Researcher: The binder covers a patch of a bacterial cytochrome c where an exposed strand runs beside helices bearing aromatic and acidic side chains.

The target is: MRTILVICALLAGCADAPDPPPFAAVADSRQLMLSVIEPAAEVYWDAVGTVMDLEGTYEIEPRTAEEWETVVNAAYVIAESGNLLLMEERAQGRPHWTAMSRSMIDMGRRAIEAAERRDPRAVFEVGGDVYLVCTGCHAVYATETLRPNYDIGPDTAREAAPPREPAAGPGPEHP

The starting 70-residue minibinder is: MLFEGFRRQIEVKPDATDLEGLREALGAYREMLAKLDELGINDPELRRYIEEKIEFVEERIRVVEEERAR

Predicted structure:
């Protein structure tokens, strides 16, 4: 009679299950940019501007309460998108990503304040600051998105490339 | 079309003649350039874009001033 009482209980390594994330990420960072952040930023930038031509200088600005509400709503999307970027699935503990995302929240608050005042000049100025935050993040994480939307260089460089040598008496750059 | 709305915020057509407006546009571009430096943003393509716009507006001002001096 052989009684072997060797109990080889190998407990499977009970690695603690990670806590579920507090949020469920739907989009990856690229889809978030395309579907949420860029559309809101474009609404904010398109709301104001200046066009100068032969006939004069023309200001672009919201004209109705509904148009201002659209700008305010876009500013809220910009601000809250900083929180979307801070989700752990996107930020992944990266300090620069986190800092840029917080800067986006701060610029988004300023964007909201400018739009709620219905101040087109403030919207213009804050829109520039929002752009600079976008550029700072994209310079590290999405360099290819910093190129202007022209594959072959700036529009002015293509259309306004003067002769390398001055020609005697070239006319003005007018139609 | 990334940043299209930002670039459209200031549009100076080749035939613009309003010196006050042109000087305001020049000031806005110069402020953008100064903010790149202040914030330490390393974006050579954006810097070049802004610099080219500055040169364009400066030339536009020069042409208009010369036409008014005749």
């Amino acid at each position: 009679m052989r009684t072997i009482l060797v109990i080889c209980a190998l407990l499977a390594g009970c690695a603690d299950a990670p806590d579920p994330p507090p949020f469920a990420a739907v989009a990856d960072s690229r889809q978030l940019m395309l579907s949420v952040i860029e559309p809101a930023a474009e609404v904010y930038w398109d709301a104001v501007g200046t066009v100068m031509d032969l006939e004069g200088t023309y200001e672009i600005e919201p004209r109705t309460a509904e148009e201002w509400e659209t700008v305010v709503n876009a500013a809220y999307v910009i601000a809250e998108s900083g929180n979307l970027l801070l989700m752990e699935e996107r930020a992944q503990g990266r300090p620069h990503w986190t800092a840029m995302s917080r800067s986006m929240i701060d610029m988004g608050r300023r964007a909201i304040e400018a739009a709620e005042r219905r101040d087109p000049r403030a919207v213009f100025e804050v829109g520039g600051d929002v752009y600079l935050v976008c550029t700072g993040c994209h310079a590290v994480y999405a360099t290819e998105t910093l190129r202007p939307n022209y594959d072959i260089g700036p529009d002015t460089a293509r259309e306004a490339a003067p002769p390398r040598e001055p020609a005697a008496g070239p006319g003005p750059e007018h139609p | 079309m990334l940043f299209e709305g930002f670039r459209r915020q200031i549009e100076v057509k080749p035939d613009a003649t309003d010196l006050e407006g042109l000087r305001e546009a020049l000031g806005a571009y110069r402020e953008m350039l100064a903010k790149l430096d202040e914030l330490g943003i390393n974006d050579p393509e954006l810097r070049r874009y802004i610099e080219e716009k500055i040169e364009f507006v400066e030339e536009r001002i020069r042409v208009v001033e010369e036409e008014r001096a005749r």

Modeller: Every structure and binding effect here is computed, not measured. Each variant is compared with the current lead, initially the starting design.

Researcher: Would skipping E to H at position 11, with E to R at position 45, mean missing a better binder?

Modeller: No, predicted binding declines. Binder E11 pairs its backbone with target T50 and M52, while E45 in the third helix lies against target R147. Arginine might repel R147, but the variant has no reliable pose and either swap could be responsible.

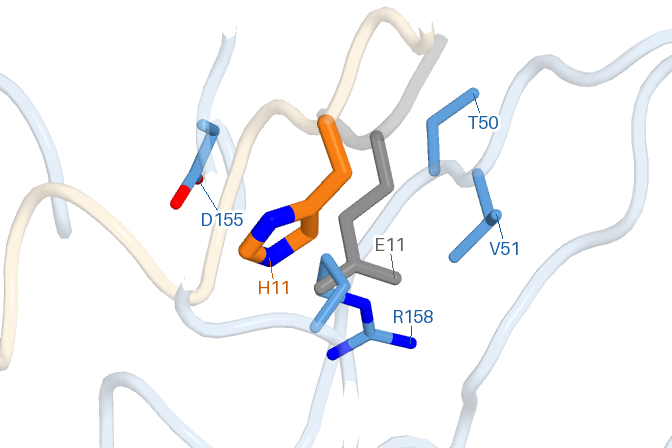
E to H at position 11 near target T50 and V51, with the old side chain gray, the new one orange and target residues blue. In every panel, a dashed line is a polar contact in that particular model; some don't hold up in repeat predictions, and the text doesn't count them.

Researcher: Assume R to E at position 60. Is binding predicted to drop?

Modeller: Yes, it is. This reverses a charge in the binder's third helix, and the complex becomes uncertain. R60 has no consistent target partner, so contacts don't explain it.

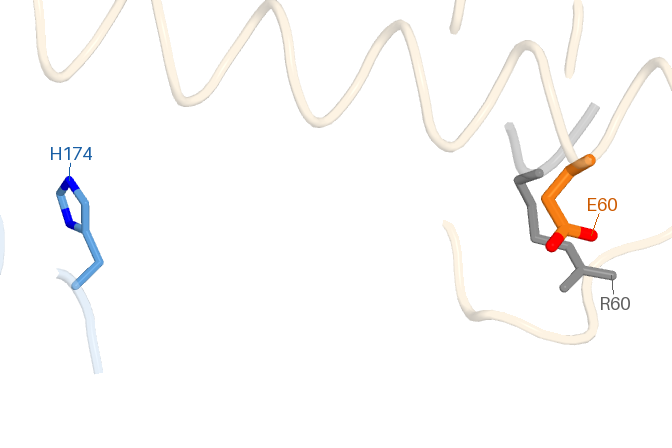
R to E at position 60, with target H174.

Researcher: Explain what F to W at position 3 does.

Modeller: It impairs predicted binding. F3, in the binder's opening loop, nestles among target W45, Y131, C134 and L146. The larger indole may not fit, though there is no dependable pose to confirm that.

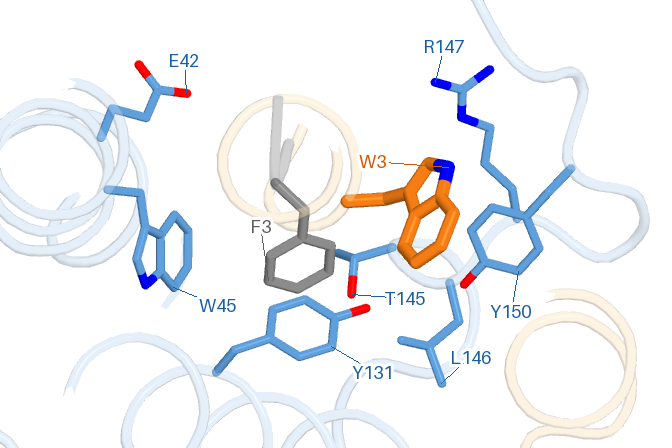
F to W at position 3, with target W45, Y131 and L146.

Researcher: Does F to H at position 3, with E to Y at position 67, loosen the hold?

Modeller: Yes, the predicted hold is far weaker, with no clear placement. Polar histidine may suit F3's hydrophobic pocket poorly. Binder E67, in the third helix, has no stable target contact, but its swap could contribute.

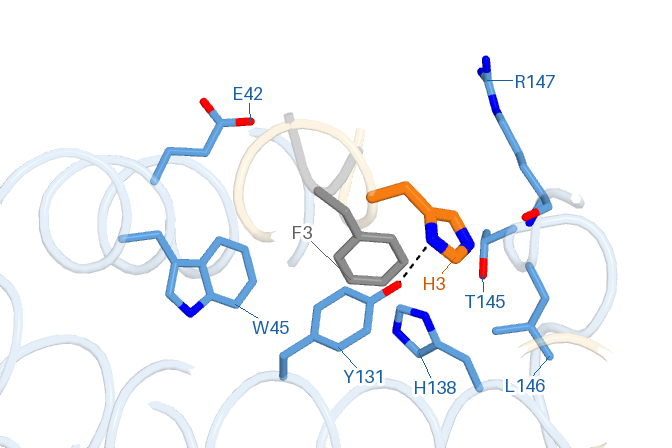
F to H at position 3, with target W45, Y131 and H138.

Researcher: Would I miss an improvement by dropping F to I at position 6 with D to Y at position 15?

Modeller: No, predicted binding falls sharply. F6 in the binder's first helix rests against target W45 and Y131, and loop residue D15 hydrogen-bonds to target L54's backbone. Either interaction could suffer, but the new arrangement is unresolved.

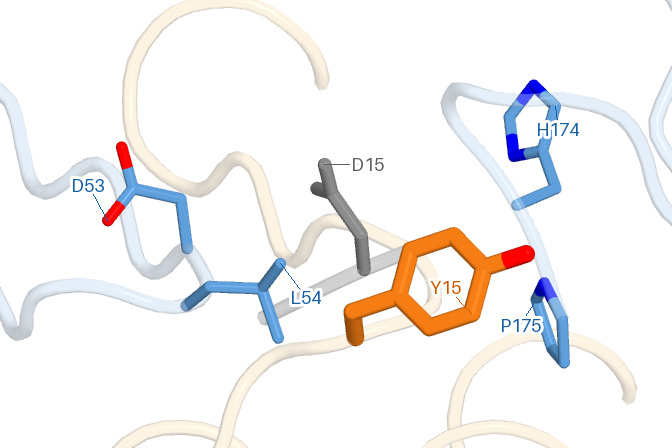
D to Y at position 15, with target D53 and L54.

Researcher: Suppose E to Q at position 11 comes with E to A at position 38. Does binding drop?

Modeller: No, it's predicted to rise, and this becomes the current lead. Binder Q11 keeps the strand pairing and touches target D155, as binder V12 and K53 now do, although I41 leaves target T135. Removing negative charge may ease the approach to D155. Position 38, in the second helix, has no lasting contact either way, but the swaps' effects can't be separated.

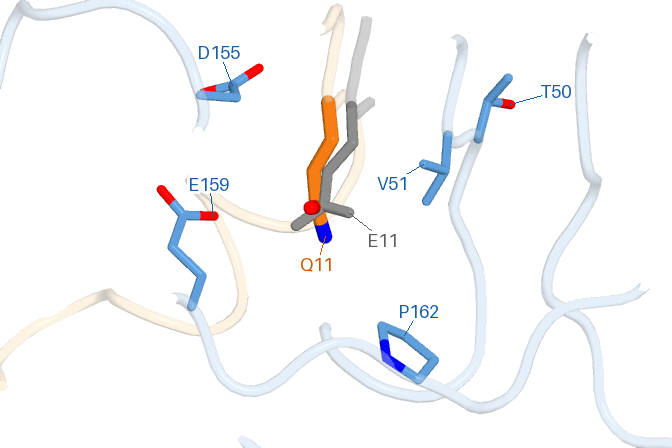
E to Q at position 11, with target T50, V51 and D155.

Researcher: What do L to R at position 2 and F to L at position 3 do together?

Modeller: They leave predicted binding about level, so neither is kept. Binder R2 trades packing against target E38 and T145 for a backbone hydrogen bond to E38. L3 still meets target W45 and Y131 but loses E42, C134 and H138. Elsewhere, bonds to target D155 disappear while binder I41 gains T135 and G136, perhaps compensating.

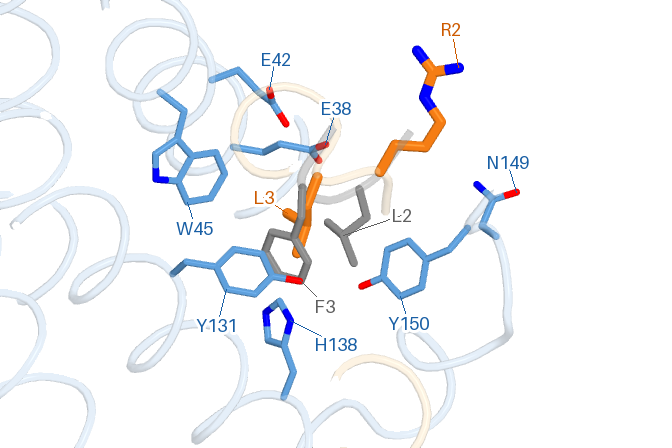
L to R at position 2 and F to L at position 3, with target E38, W45 and Y131.

Researcher: Does Y to W at position 49 reduce the hold?

Modeller: No, the predicted hold becomes much firmer, making this the current lead. Y49 in the binder's third helix touches target Y150, whereas W49 has no persistent target contact. The binder shifts, losing some contacts, but its I41 settles against target T135 and G136, and its D43 hydrogen-bonds to T135. The benefit may therefore be indirect, through how the binder sits.

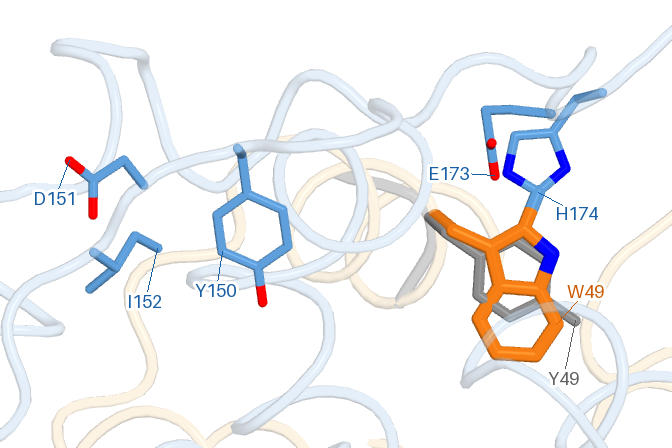
Y to W at position 49, with target Y150 and I152.

Researcher: If I omit Q to K at position 11, do I lose a better binder?

Modeller: No, predicted binding declines steeply. Binder K11 retains the strand pairing and contact with target V51, yet the binder moves and D43 loses its bond to target T135. The local contacts don't explain so large a decline.

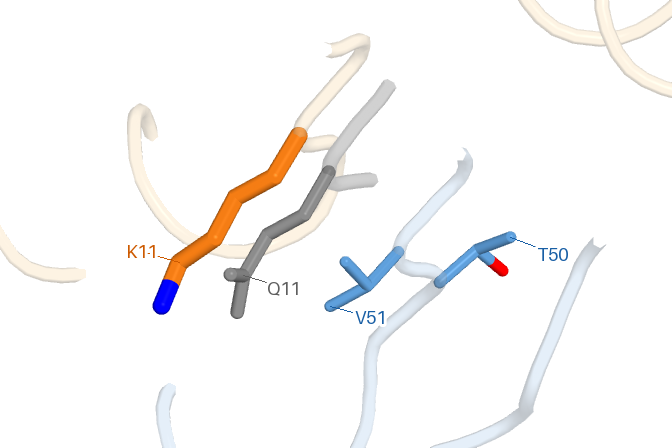
Q to K at position 11, with target T50 and V51.

Researcher: Assume D to Y at position 15 and A to Y at position 16. Is binding expected to fall?

Modeller: Yes, by a lot. In this binder loop, Y15 still touches target L54 but lacks the hydrogen bond to its backbone. Y16 adds contacts with target D53, G56 and T57, while the binder repositions and its V12, D18 and D43 lose M52, T57 and T135, respectively. Two bulky rings may disrupt more than they add.

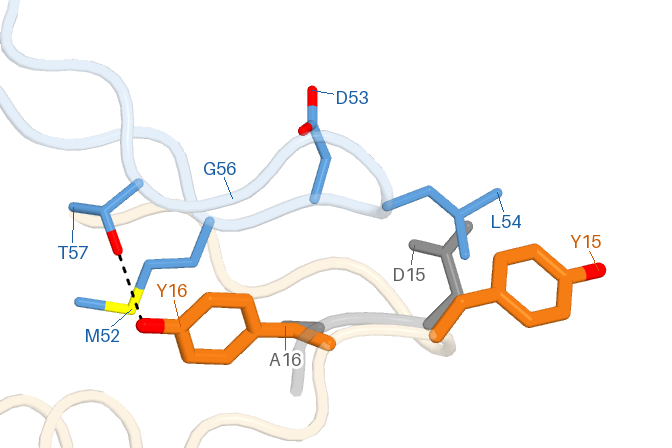
D to Y at position 15 and A to Y at position 16, with target M52, L54 and T57.

Researcher: Explain the effect of A to R at position 16 with R to Y at position 48.

Modeller: They severely impair predicted binding, leaving no trustworthy pose. Binder A16 sits against target M52, where arginine may be too large. R48 in the third helix has no regular target partner, though its swap may matter too.

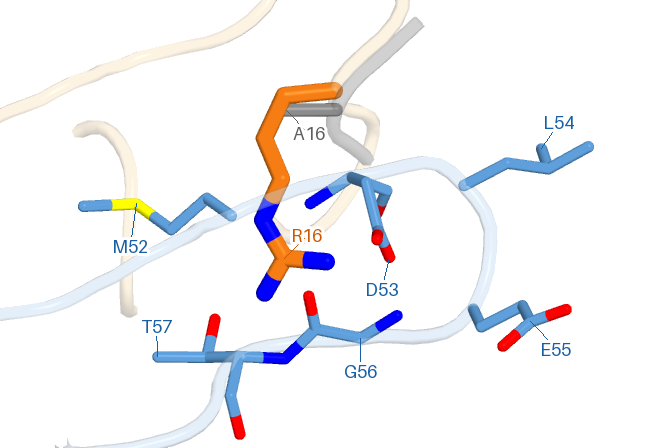
A to R at position 16, overlaid on the earlier pose near target M52 and D53.

Researcher: Do L to N at position 2 and A to K at position 16 weaken the hold?

Modeller: Yes, the modelled hold is greatly reduced, and placement is uncertain. Binder L2 lies against target E38, and A16 against M52. A long side chain at 16 is again suspect, but so is losing leucine's packing.

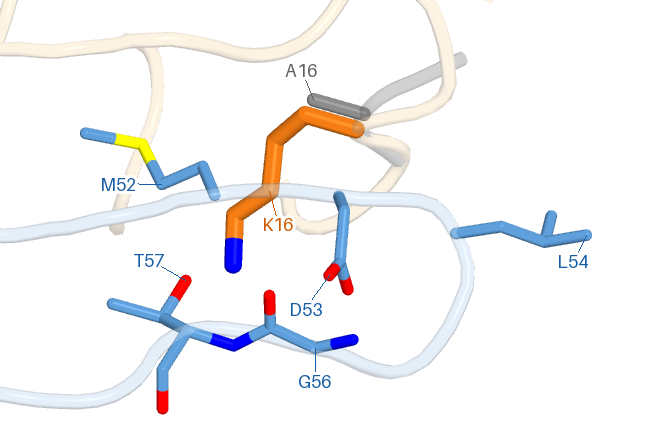
A to K at position 16, overlaid on the earlier pose near target M52 and T57.

Researcher: Would leaving out K to I at position 35 cost me a better binder?

Modeller: No, predicted binding is far worse, without a convincing pose. K35 in the binder's second helix forms a salt bridge with target D129 and leans on L132. Isoleucine offers hydrocarbon but no charge, suggesting the salt bridge matters.

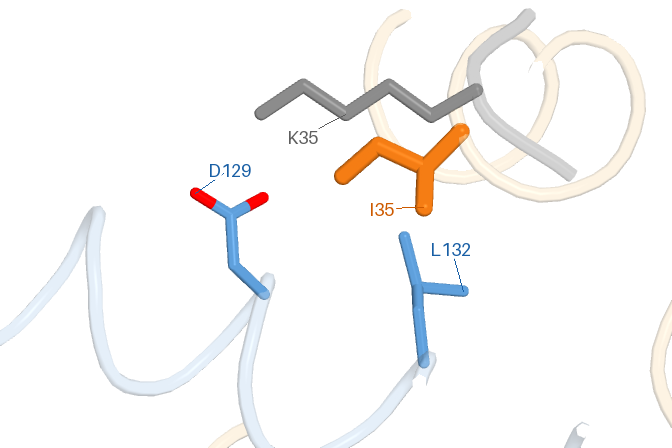
K to I at position 35, overlaid on the earlier pose near target D129 and L132.

Researcher: Suppose we introduce Q to I at position 9. Does predicted binding drop?

Modeller: Yes, sharply, and no reliable arrangement emerges. Q9 in the binder's first helix hydrogen-bonds to target W45's backbone, touches W45 and F124, and pairs its backbone with T50. Isoleucine's side chain cannot hydrogen-bond, which probably contributes.

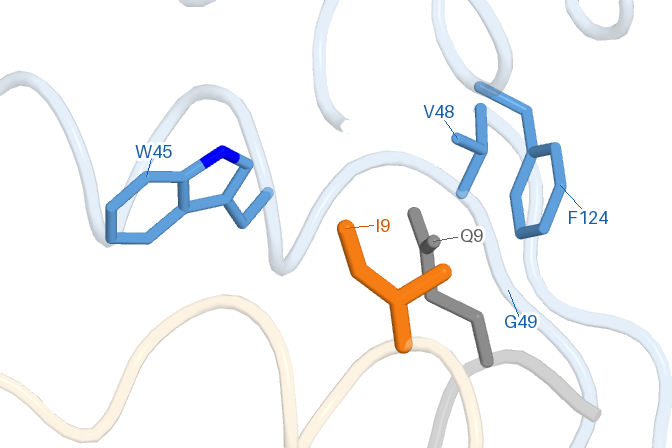
Q to I at position 9, with target W45 and F124.

Researcher: Describe what F to I at position 6 does alongside K to N at position 35.

Modeller: The pair greatly impairs predicted binding. Binder I6 still reaches target W45 and Y131, and N35 reaches L132, but the D129 salt bridge disappears. The binder also shifts, losing its hydrogen bond to target T135. That again points to lysine's charge, without clearing the swap at 6.

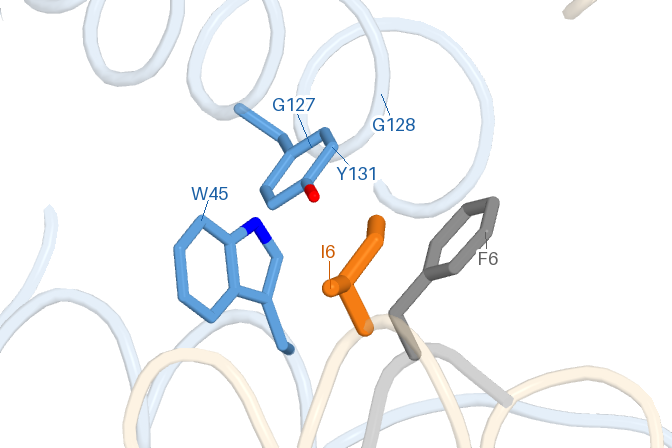
F to I at position 6, with target W45 and Y131.

Researcher: Does V to I at position 12, with D to S at position 15, reduce the hold?

Modeller: No, the predicted hold becomes firmer, and both swaps join the current lead. I12 on the binder's strand stays against target M52, S15 preserves the bond to target L54's backbone, and binder L2 regains target T145. Isoleucine may fill space better, and serine may relieve repulsion near target D53, but neither is tested alone.

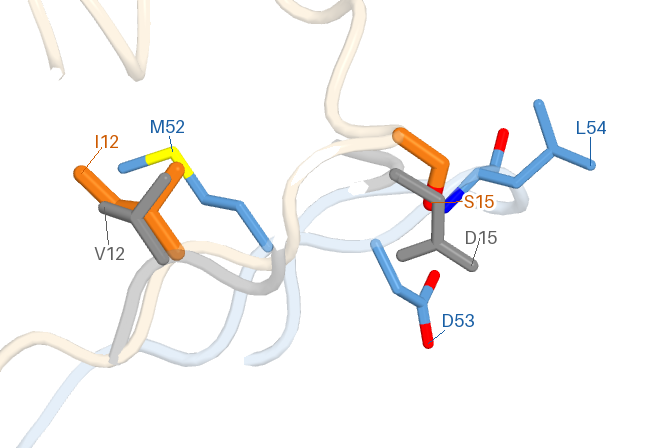
V to I at position 12 and D to S at position 15, with target M52, D53 and L54.

Researcher: Which design ranks highest overall?

Modeller: That variant, with a confidently modelled interface and far better predicted binding than the start. It carries Q11, I12, S15, A38 and W49: MLFEGFRRQIQIKPSATDLEGLREALGAYREMLAKLDALGINDPELRRWIEEKIEFVEERIRVVEEERAR

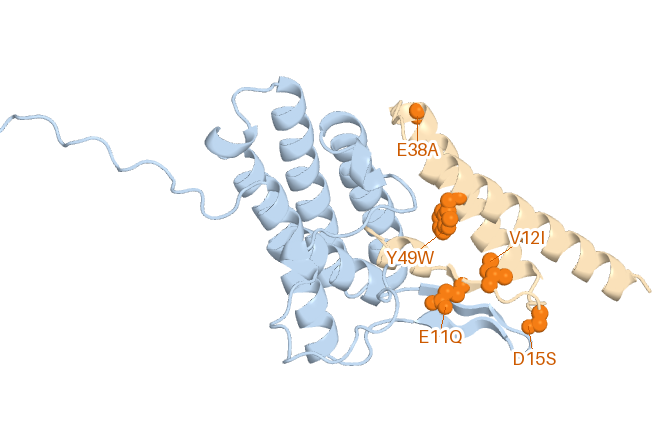
The final complex, with the target pale blue, the binder pale orange and side chains that differ from the start as orange spheres.

Researcher: What does this target want from a binder?

Modeller: The predictions favor phenylalanines at binder positions 3 and 6 against target W45 and Y131, though leucine at 3 is tolerated alongside arginine at 2. They favor glutamine at 9 for bonding to target W45's backbone, and lysine at 35 opposite target D129.

Along the target's strand and adjoining loop, they favor backbone pairing with neutral glutamine at 11, a branched hydrophobic residue at 12, a small hydrogen-bonding residue at 15 and alanine at 16, although that evidence comes mostly from paired swaps. Tryptophan at 49 appears to help indirectly.

They argue against tryptophan at 3, isoleucine at 9, lysine at 11, glutamate at 60, losing the charge at 35 and, less certainly, bulky side chains at 15 and 16.